Target: the phage transcriptional regulator AlpA, from Pseudomonadota.

Target sequence: MRRTIRRHQLREMVPLADTTIYDMEQRGEFPQRFYLTSRCVVWDLSEVEAWLEERRRASRAKAVKRAPIPDVQLRKTRPIKHPARA

Starting nanobody, numbered sequentially along the chain: QVQLVETGGGLVQPGGSLRLSCTASGFTFLVYGMNWVRQAPGKGLEWLSRISGFKGITKYADSVKGRFTISRDNAKNTLYLQMNSLQPDDTAVYFCARDGAPYGDFNMENFSWGQGTQVTVSS

Predicted complex (target, then binder):
């Protein structure tokens, strides 16, 4: 059974300003609130936990420098370069 | 480890339609924006469309607006591109791409990429 959380629980898990959370929701970058009643707004706990975990994973990936991925398919934003010869 | 596998490419006549699929694994699909990008022979990458993880907000490049429709099925971890009214200059390798971060990093240098599927529009 999936659990829902209310705003005060969300703020404890995700200590961001209400306007920041709202803006992310409008951009589709944060779990969507939904109404249990006209006056009761909740979030899905599993979605919030997934969002937090991926943010933590993304933060660790940025902190650890990796060898550059070969740039054959990505190209920079500049014109096409020659196929790699070596 | 992130894996994106595109399917549904092939040969189609001008004016035809094709639906591409991209199956995602190794990450929580729901939280990431997903993109379609193509590369025509001898050309650079051309971003085509994006759909957000939550809410399903879509955006399109002008070159495909009205002809292509991006969609996703979060239960199946699958991204789709419906392509209609195809023309010869739509011939390209089509890539499924995940945003670089769950907060909507739109820099293509940071995307995670599939291997691509060939679409050829020819008589």
């Amino acid at each position: 059974m999936r659990r829902t959380i209310r705003r005060h629980q969300l703020r404890e898990m995700v200590p961001l300003a209400d306007t920041t959370i709202y803006d992310m929701e409008q951009r589709g970058e944060f779990p969507q609130r939904f109404y249990l009643t006209s006056r009761c707004v909740v979030w899905d706990l599993s979605e919030v936990e997934a969002w937090l975990e991926e943010r933590r994973r993304a933060s660790r990936a940025k902190a650890v420098k990796r060898a550059p991925i070969p740039d054959v398919q990505l190209r920079k934003t500049r014109p096409i370069k020659h196929p790699a010869r070596a | 480890q992130v894996q994106l596998v595109e399917t549904g490419g092939g040969l189609v006549q001008p004016g035809g339609s094709l639906r591409l699929s991209c199956t995602a694994s190794g990450f929580t699909f729901l939280v990431y924006g997903m993109n379609w990008v193509r590369q025509a022979p001898g050309k650079g990458l051309e971003w085509l469309s994006r759909i957000s993880g939550f809410k399903g907000i879509t955006k399109y490049a002008d070159s495909v607006k009205g002809r292509f429709t991006i969609s996703r099925d979060n239960a199946k971890n699958t991204l789709y591109l419906q392509m209609n009214s195809l023309q010869p200059d739509d011939t390209a390798v089509y890539f499924c791409a995940r945003d670089g971060a769950p907060y909507g990093d739109f820099n293509m240098e940071n995307f995670s990429w599939g291997q691509g599927t060939q679409v050829t529009v020819s008589s």

All structures and binding outcomes here are computed, not measured.

## Round 1: K55G

What happens when K55G removes a side chain from the binder's CDR2?

Result: Predicted affinity is essentially unchanged, and the starting nanobody remains the working design. It cannot be placed reliably on the target, so there are no earlier contacts to compare. G55 only grazes target Q32.

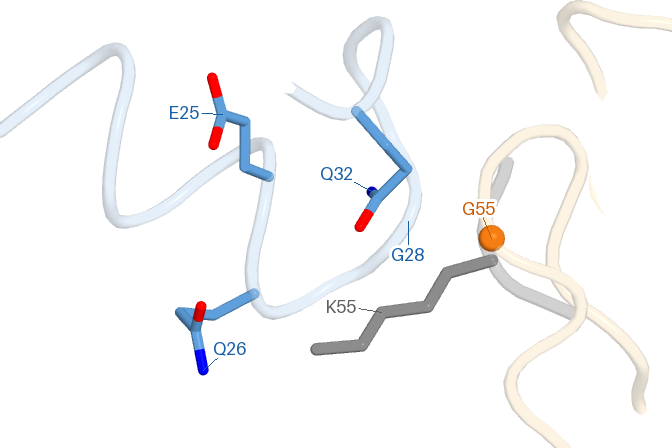
K55G near target Q26, G28 and Q32, with the old side chain gray, the new residue orange and target residues blue. In every panel, a dashed line is a polar contact in that particular model; the text follows the consensus of the predictions, so the two can differ.

## Round 2: Y103E

How does Y103E, an acid in place of an aromatic in CDR3, affect binding?

Result: Predicted affinity rises, and Y103E joins the working design. The tyrosine had no dependable placement, whereas E103 lies against target R55 and forms a salt bridge with it. This charge pairing probably helps anchor the loop.

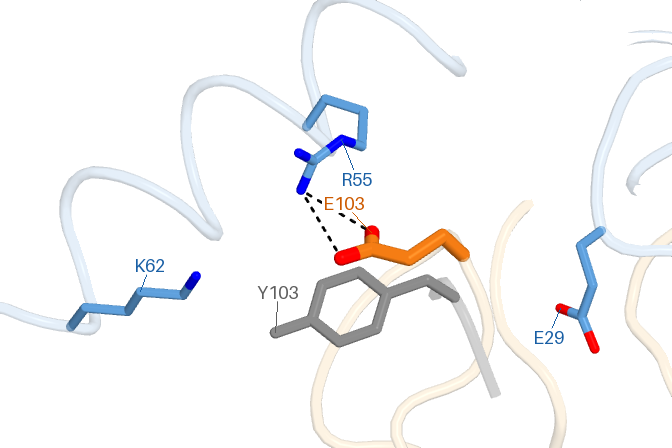
Y103E with target E29, R55 and K62.

## Round 3: F106Y

What does adding a hydroxyl in CDR3 with F106Y do?

Result: Predicted affinity increases greatly, and the edit is kept. F106 rested against target H82 and R85, while Y106 only brushes I80, and binder W47 leaves target A84. The benefit may arise elsewhere: binder Y32 gains a hydrogen bond to the target's E54 backbone, and binder K55 and P102 settle against target G28 and W51, respectively.

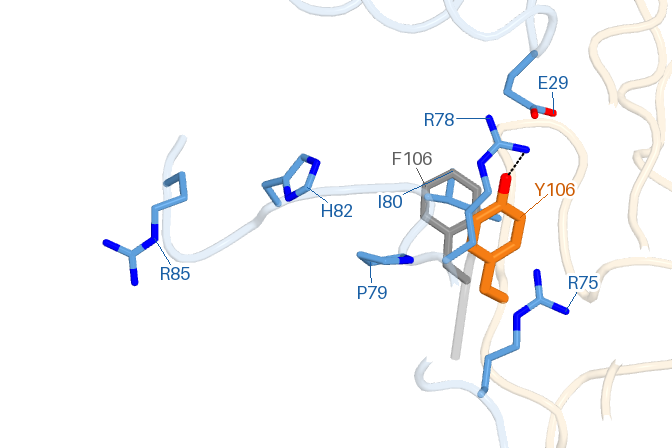
F106Y with target I80, H82 and R85.

## Round 4: K59E+E103D

How does K59E+E103D fare, reversing a CDR2 charge and shortening the CDR3 acid?

Result: The pair is predicted to impair binding and is dropped. Neither residue at 59 steadily contacts the target. D103 still pairs with target R55 but lacks E103's backbone hydrogen bond to target R27. Binder M108 gains target P79, but the Y32 bond goes and binder P102 leaves target W51. The shorter acid may displace the loop, though neither edit is tested alone.

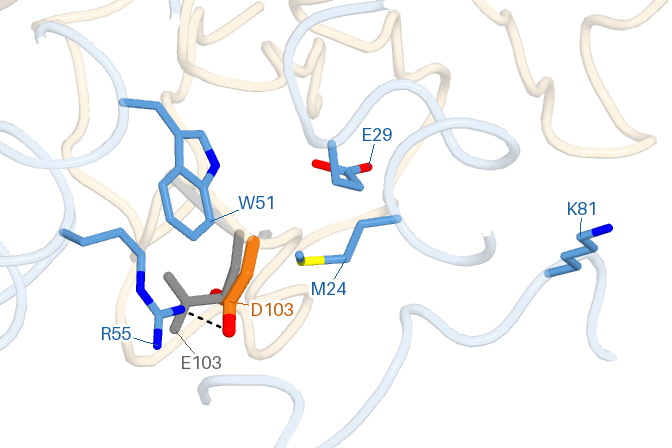
E103D with target E29, W51 and R55.

## Round 5: G104A

What follows when G104A adds a methyl group to CDR3?

Result: Predicted affinity falls, so glycine stays. G104 skims target E29, and A104 hydrogen-bonds to it through the backbone. However, the binder shifts, losing its R50 salt bridge to E29, its Y32 bond and its K55 contact with target G28. Glycine may permit a loop shape that alanine disfavors.

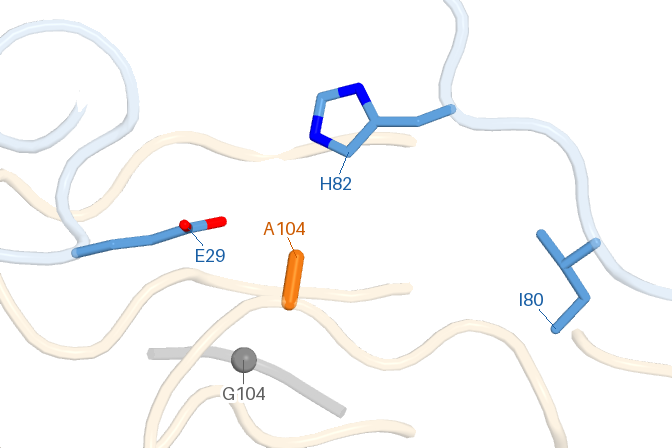
G104A with target E29, I80 and H82.

## Round 6: F54S+F111I

What is the effect of replacing two phenylalanines with F54S+F111I?

Result: The variant is a far poorer predicted binder, with no reliable placement, and is discarded. In CDR2, F54 had covered target G28, E29, F30, P31 and E47, with a hydrogen bond between its backbone and G28's. In CDR3, F111 hardly reached target R66. Losing the F54 ring is the likelier cause, although the pair cannot prove it.

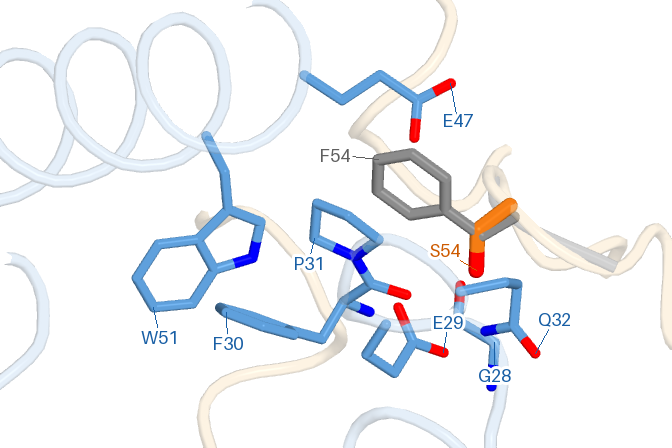
F54S laid onto the earlier pose, with target G28, F30, P31 and E47.

## Round 7: E103F

How does a hydrophobic ring serve in CDR3 with E103F?

Result: Predicted affinity decreases sharply, so glutamate stays. F103 lies against target R55 and A58 but cannot form the salt bridge, and the bond to target R27 disappears. The binder moves, and its T28 and Y32 lose hydrogen bonds to target E54. Packing alone seems a poor substitute for an opposite charge beside R55.

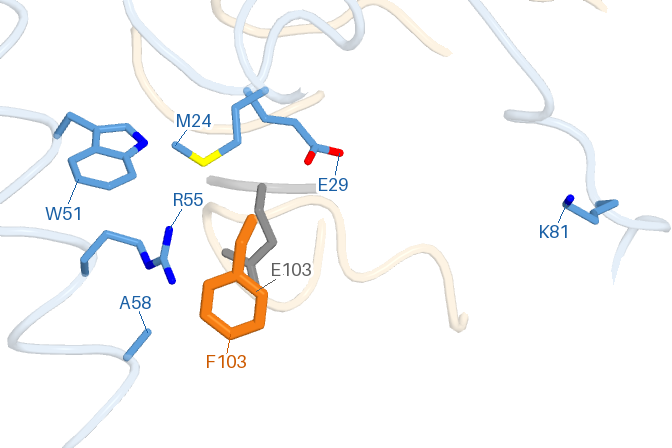
E103F with target W51, R55 and A58.

## Round 8: K55R

What comes of exchanging one positive CDR2 residue for another with K55R?

Result: Predicted affinity holds about level, and the working design keeps lysine. Both residues contact target G28 and Q32, and arginine adds hydrogen bonds to target Q26. These may merely replace bonds to water.

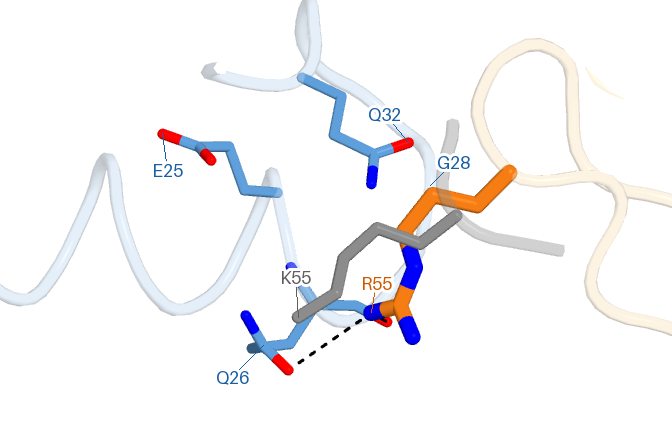
K55R with target Q26, G28 and Q32.

## Round 9: F111L

How does F111L, a smaller hydrophobic residue in CDR3, compare?

Result: It is predicted to impair binding and is set aside. The faint contact with target R66 vanishes. Binder K55 trades target G28 for Q26 and binder W113 gains target I69, but binder Y32 and E103 lose their hydrogen bonds to the target. The ring may act mainly by supporting the loop.

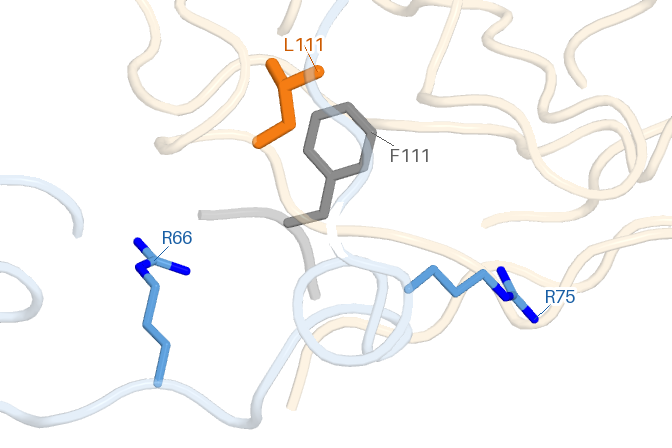
F111L with target R66 and R75.

## Round 10: K55R+Y106G

What does K55R+Y106G do, pairing the CDR2 arginine with a CDR3 glycine?

Result: Predicted affinity falls, and neither edit is kept. Binder R55 retains lysine's contacts and bonds to the target's Q26 backbone. G106 trades a light touch on target I80 for a backbone hydrogen bond with H82, while the binder's Y32 bond and P102 contact with target W51 go. Since K55R alone is neutral, Y106G probably bears the cost, perhaps by loosening the loop.

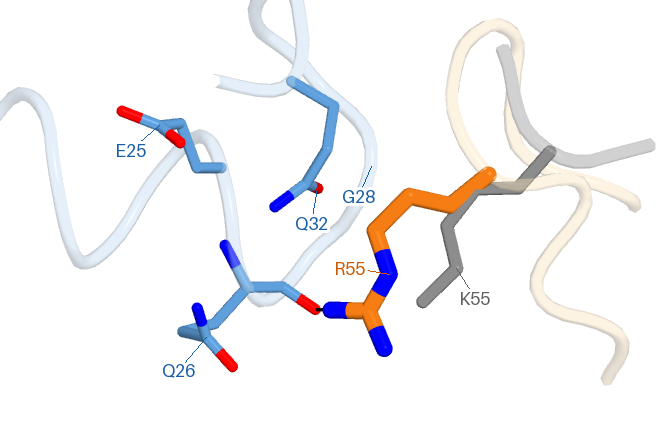
K55R with target E25, Q26, G28 and Q32.

## Round 11: Y106R

What happens when Y106R puts a positive charge in CDR3?

Result: This is a poorer predicted binder, so the working design is unchanged. R106 leaves target I80 for a salt bridge with E29. The pose moves, breaking the Y32 bond and parting binder K55 from target G28 and binder P102 from target W51. These losses apparently outweigh the bridge and new packing by binder F54 and P102.

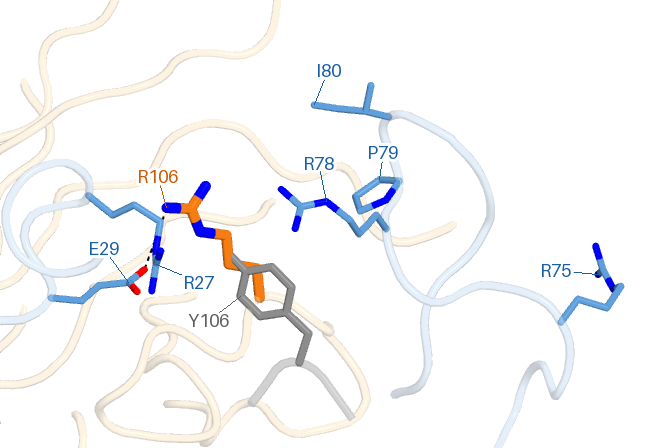
Y106R with target R27, E29 and I80.

## Round 12: N110Y+F111E

How does CDR3 respond to the neighboring edits N110Y+F111E?

Result: Predicted affinity falls steeply, and both are dropped. N110's backbone hydrogen bond to target R66 gives way to Y110 packing against target L74 and R78. E111, like the phenylalanine, only skims R66. The binder repositions and loses its Y32 bond and its K55 contact with target G28. Either edit could be responsible.

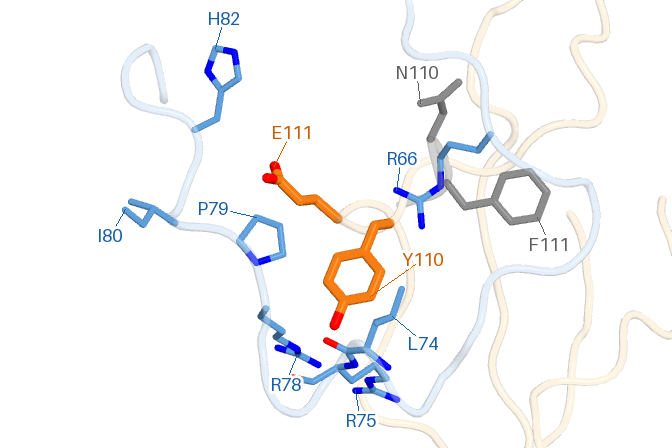
N110Y+F111E with target R66, L74 and R78, the old binder laid onto the new pose.

## Round 13: E103Y+D105W

What if E103Y+D105W turns two CDR3 acids into aromatics?

Result: The pair is predicted to impair binding severely and is not kept. Y103 contacts target R55 and A58 without a salt bridge, and W105 reaches target K81, where D105 had no steady partner. The pose changes, and binder T28 and Y32 lose their bonds to target E54. The resemblance to E103F implicates position 103 without clearing D105W.

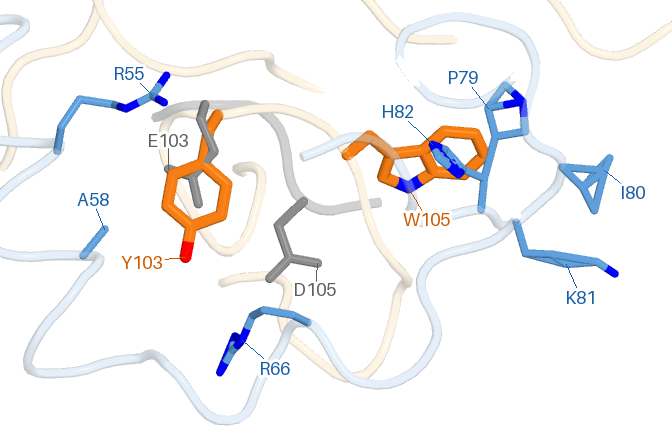
E103Y+D105W with target R55, A58 and K81, the old binder laid onto the new pose.

## Round 14: K55S+P102K

How does K55S+P102K fare, shortening a CDR2 side chain and replacing a CDR3 proline?

Result: Predicted affinity decreases greatly, and the pair is discarded. S55 keeps target Q32 but loses G28. P102 had nestled against target W51, E54 and R55, while K102 finds no lasting contact in the shifted pose. Position 55 tolerates other edits, so the likelier cause is swapping a rigid ring for a flexible positive chain beside target R55.

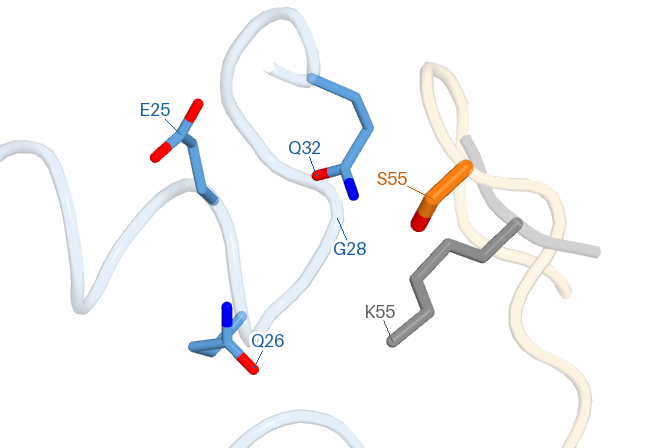
K55S with target Q26, G28 and Q32.

## Round 15: L30Y+Y106R

What does L30Y+Y106R do, combining a CDR1 tyrosine with the CDR3 arginine?

Result: Predicted affinity increases, and both edits enter the working design. Y30 lies against target E47, as leucine did. R106 leaves target I80 and bridges to E29, despite the like charge of target R27 nearby. The pose shifts, binder F54 gains target Q32, and the Y32 bond survives. Because Y106R alone does worse, L30Y makes the difference in this background, though its own contact does not explain why.

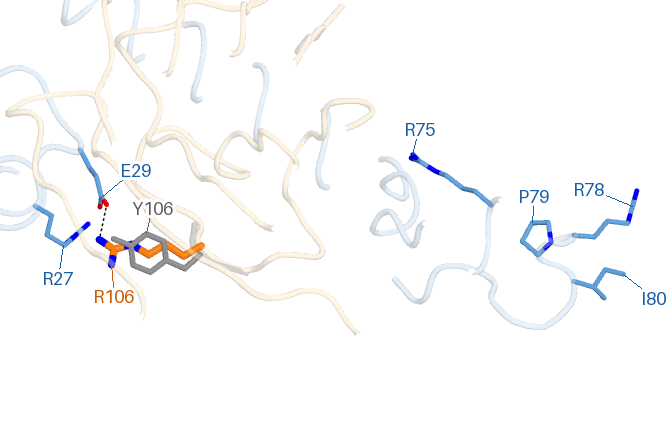
Y106R with target R27, E29 and I80.

## Round 16: S52R

How does a long, charged side chain in CDR2 perform with S52R?

Result: The variant is a poorer predicted binder, so serine stays. S52 contacts only target G28. R52 adds packing with target R27 and E29, a hydrogen bond to the R27 backbone and a salt bridge to E29, while binder F54 trades target Q32 for W51. With binder R50 and R106 already pairing with E29, another arginine may crowd in too much positive charge.

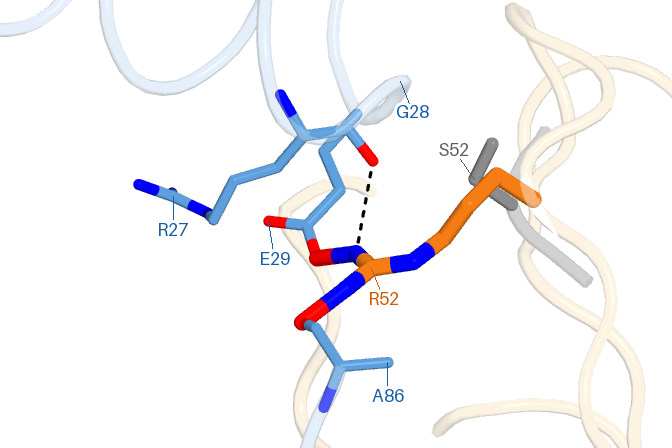
S52R with target R27, G28 and E29.

## Round 17: F27L

What is the effect of removing a CDR1 ring with F27L?

Result: Predicted affinity decreases, and phenylalanine is retained. Both residues just brush target E54 and R57, so the contacts do not account for the difference.

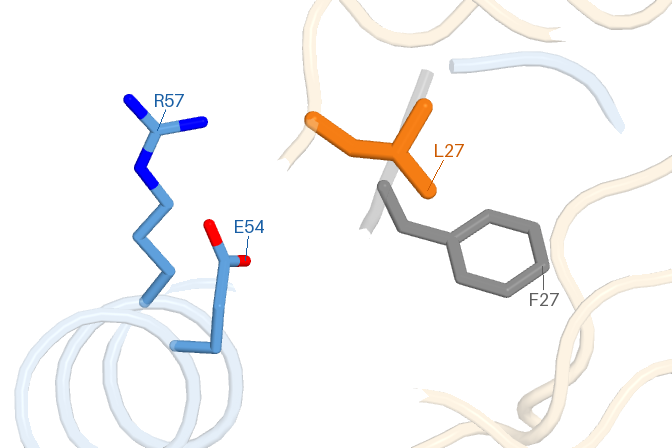
F27L with target E54 and R57.

## Round 18: N110S

What follows from N110S, a smaller polar residue in CDR3?

Result: Predicted binding is about the same, and asparagine stays. Contact with target R66 becomes lighter, and binder R106 is no longer close to target R27. Reduced packing and reduced repulsion may offset each other.

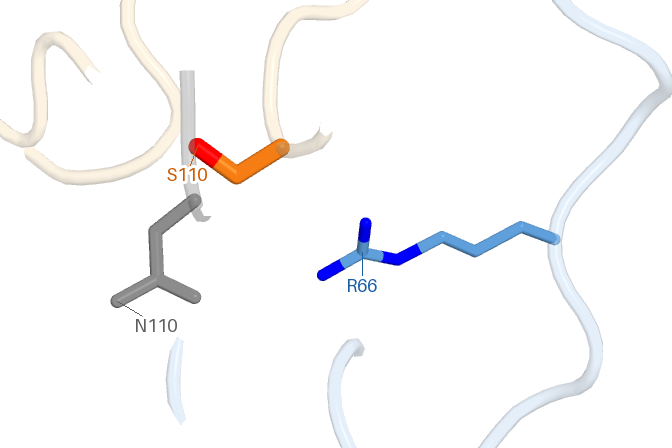
N110S with target R66.

## Round 19: S52T

How does an extra methyl group in CDR2, from S52T, affect binding?

Result: Predicted affinity hardly moves, and the working design keeps serine. Threonine sits against target G28 just as serine does, suggesting that the methyl fits but adds little.

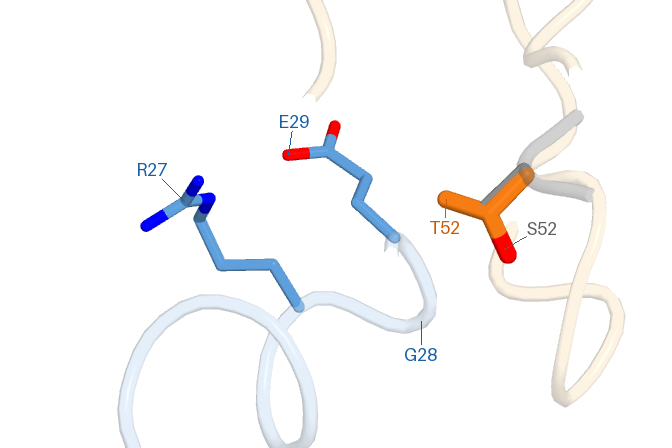
S52T with target R27, G28 and E29.

## What the target wants

The best design carries L30Y+Y103E+F106R and is a far better predicted binder than the start, with a confidently modelled interface.

Final sequence: QVQLVETGGGLVQPGGSLRLSCTASGFTFYVYGMNWVRQAPGKGLEWLSRISGFKGITKYADSVKGRFTISRDNAKNTLYLQMNSLQPDDTAVYFCARDGAPEGDRNMENFSWGQGTQVTVSS

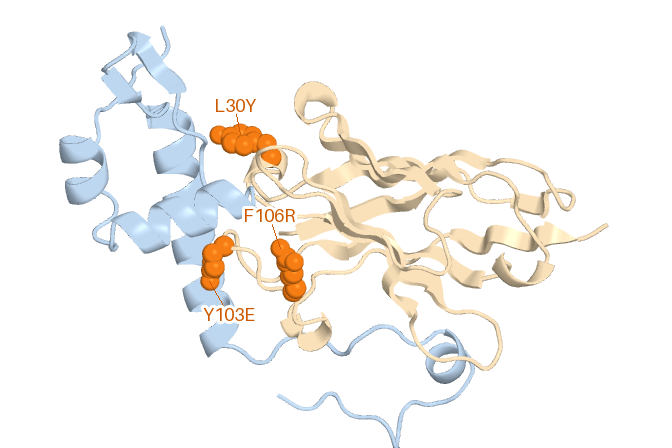
The final complex, with the target pale blue, the binder pale orange and side chains that differ from the start as orange spheres.

The predictions favor an aromatic at binder position 54, spread over the target's G28 to Q32 loop, and proline at 102 against the helix bearing target W51, E54 and R55. Glutamate at 103 complements target R55. Binder T28 and Y32 hydrogen-bond to target E54, and loss of the Y32 bond accompanies many poorer variants. Target E29 pairs with binder R50 and R106, although arginine at 106 is preferred over tyrosine only alongside Y30. Framework residues Q39, L45, V93, F95 and W113 complete the interface along target I69 to V72.

The predictions also favor keeping binder G104, F27 and F111 despite their slight contacts, and a small residue at 52. Positions 55 and 110 allow some variation. They disfavor aromatics at 103, arginine at 52, and edits that gain a local contact at the expense of the binder's hold on target W51 and E54.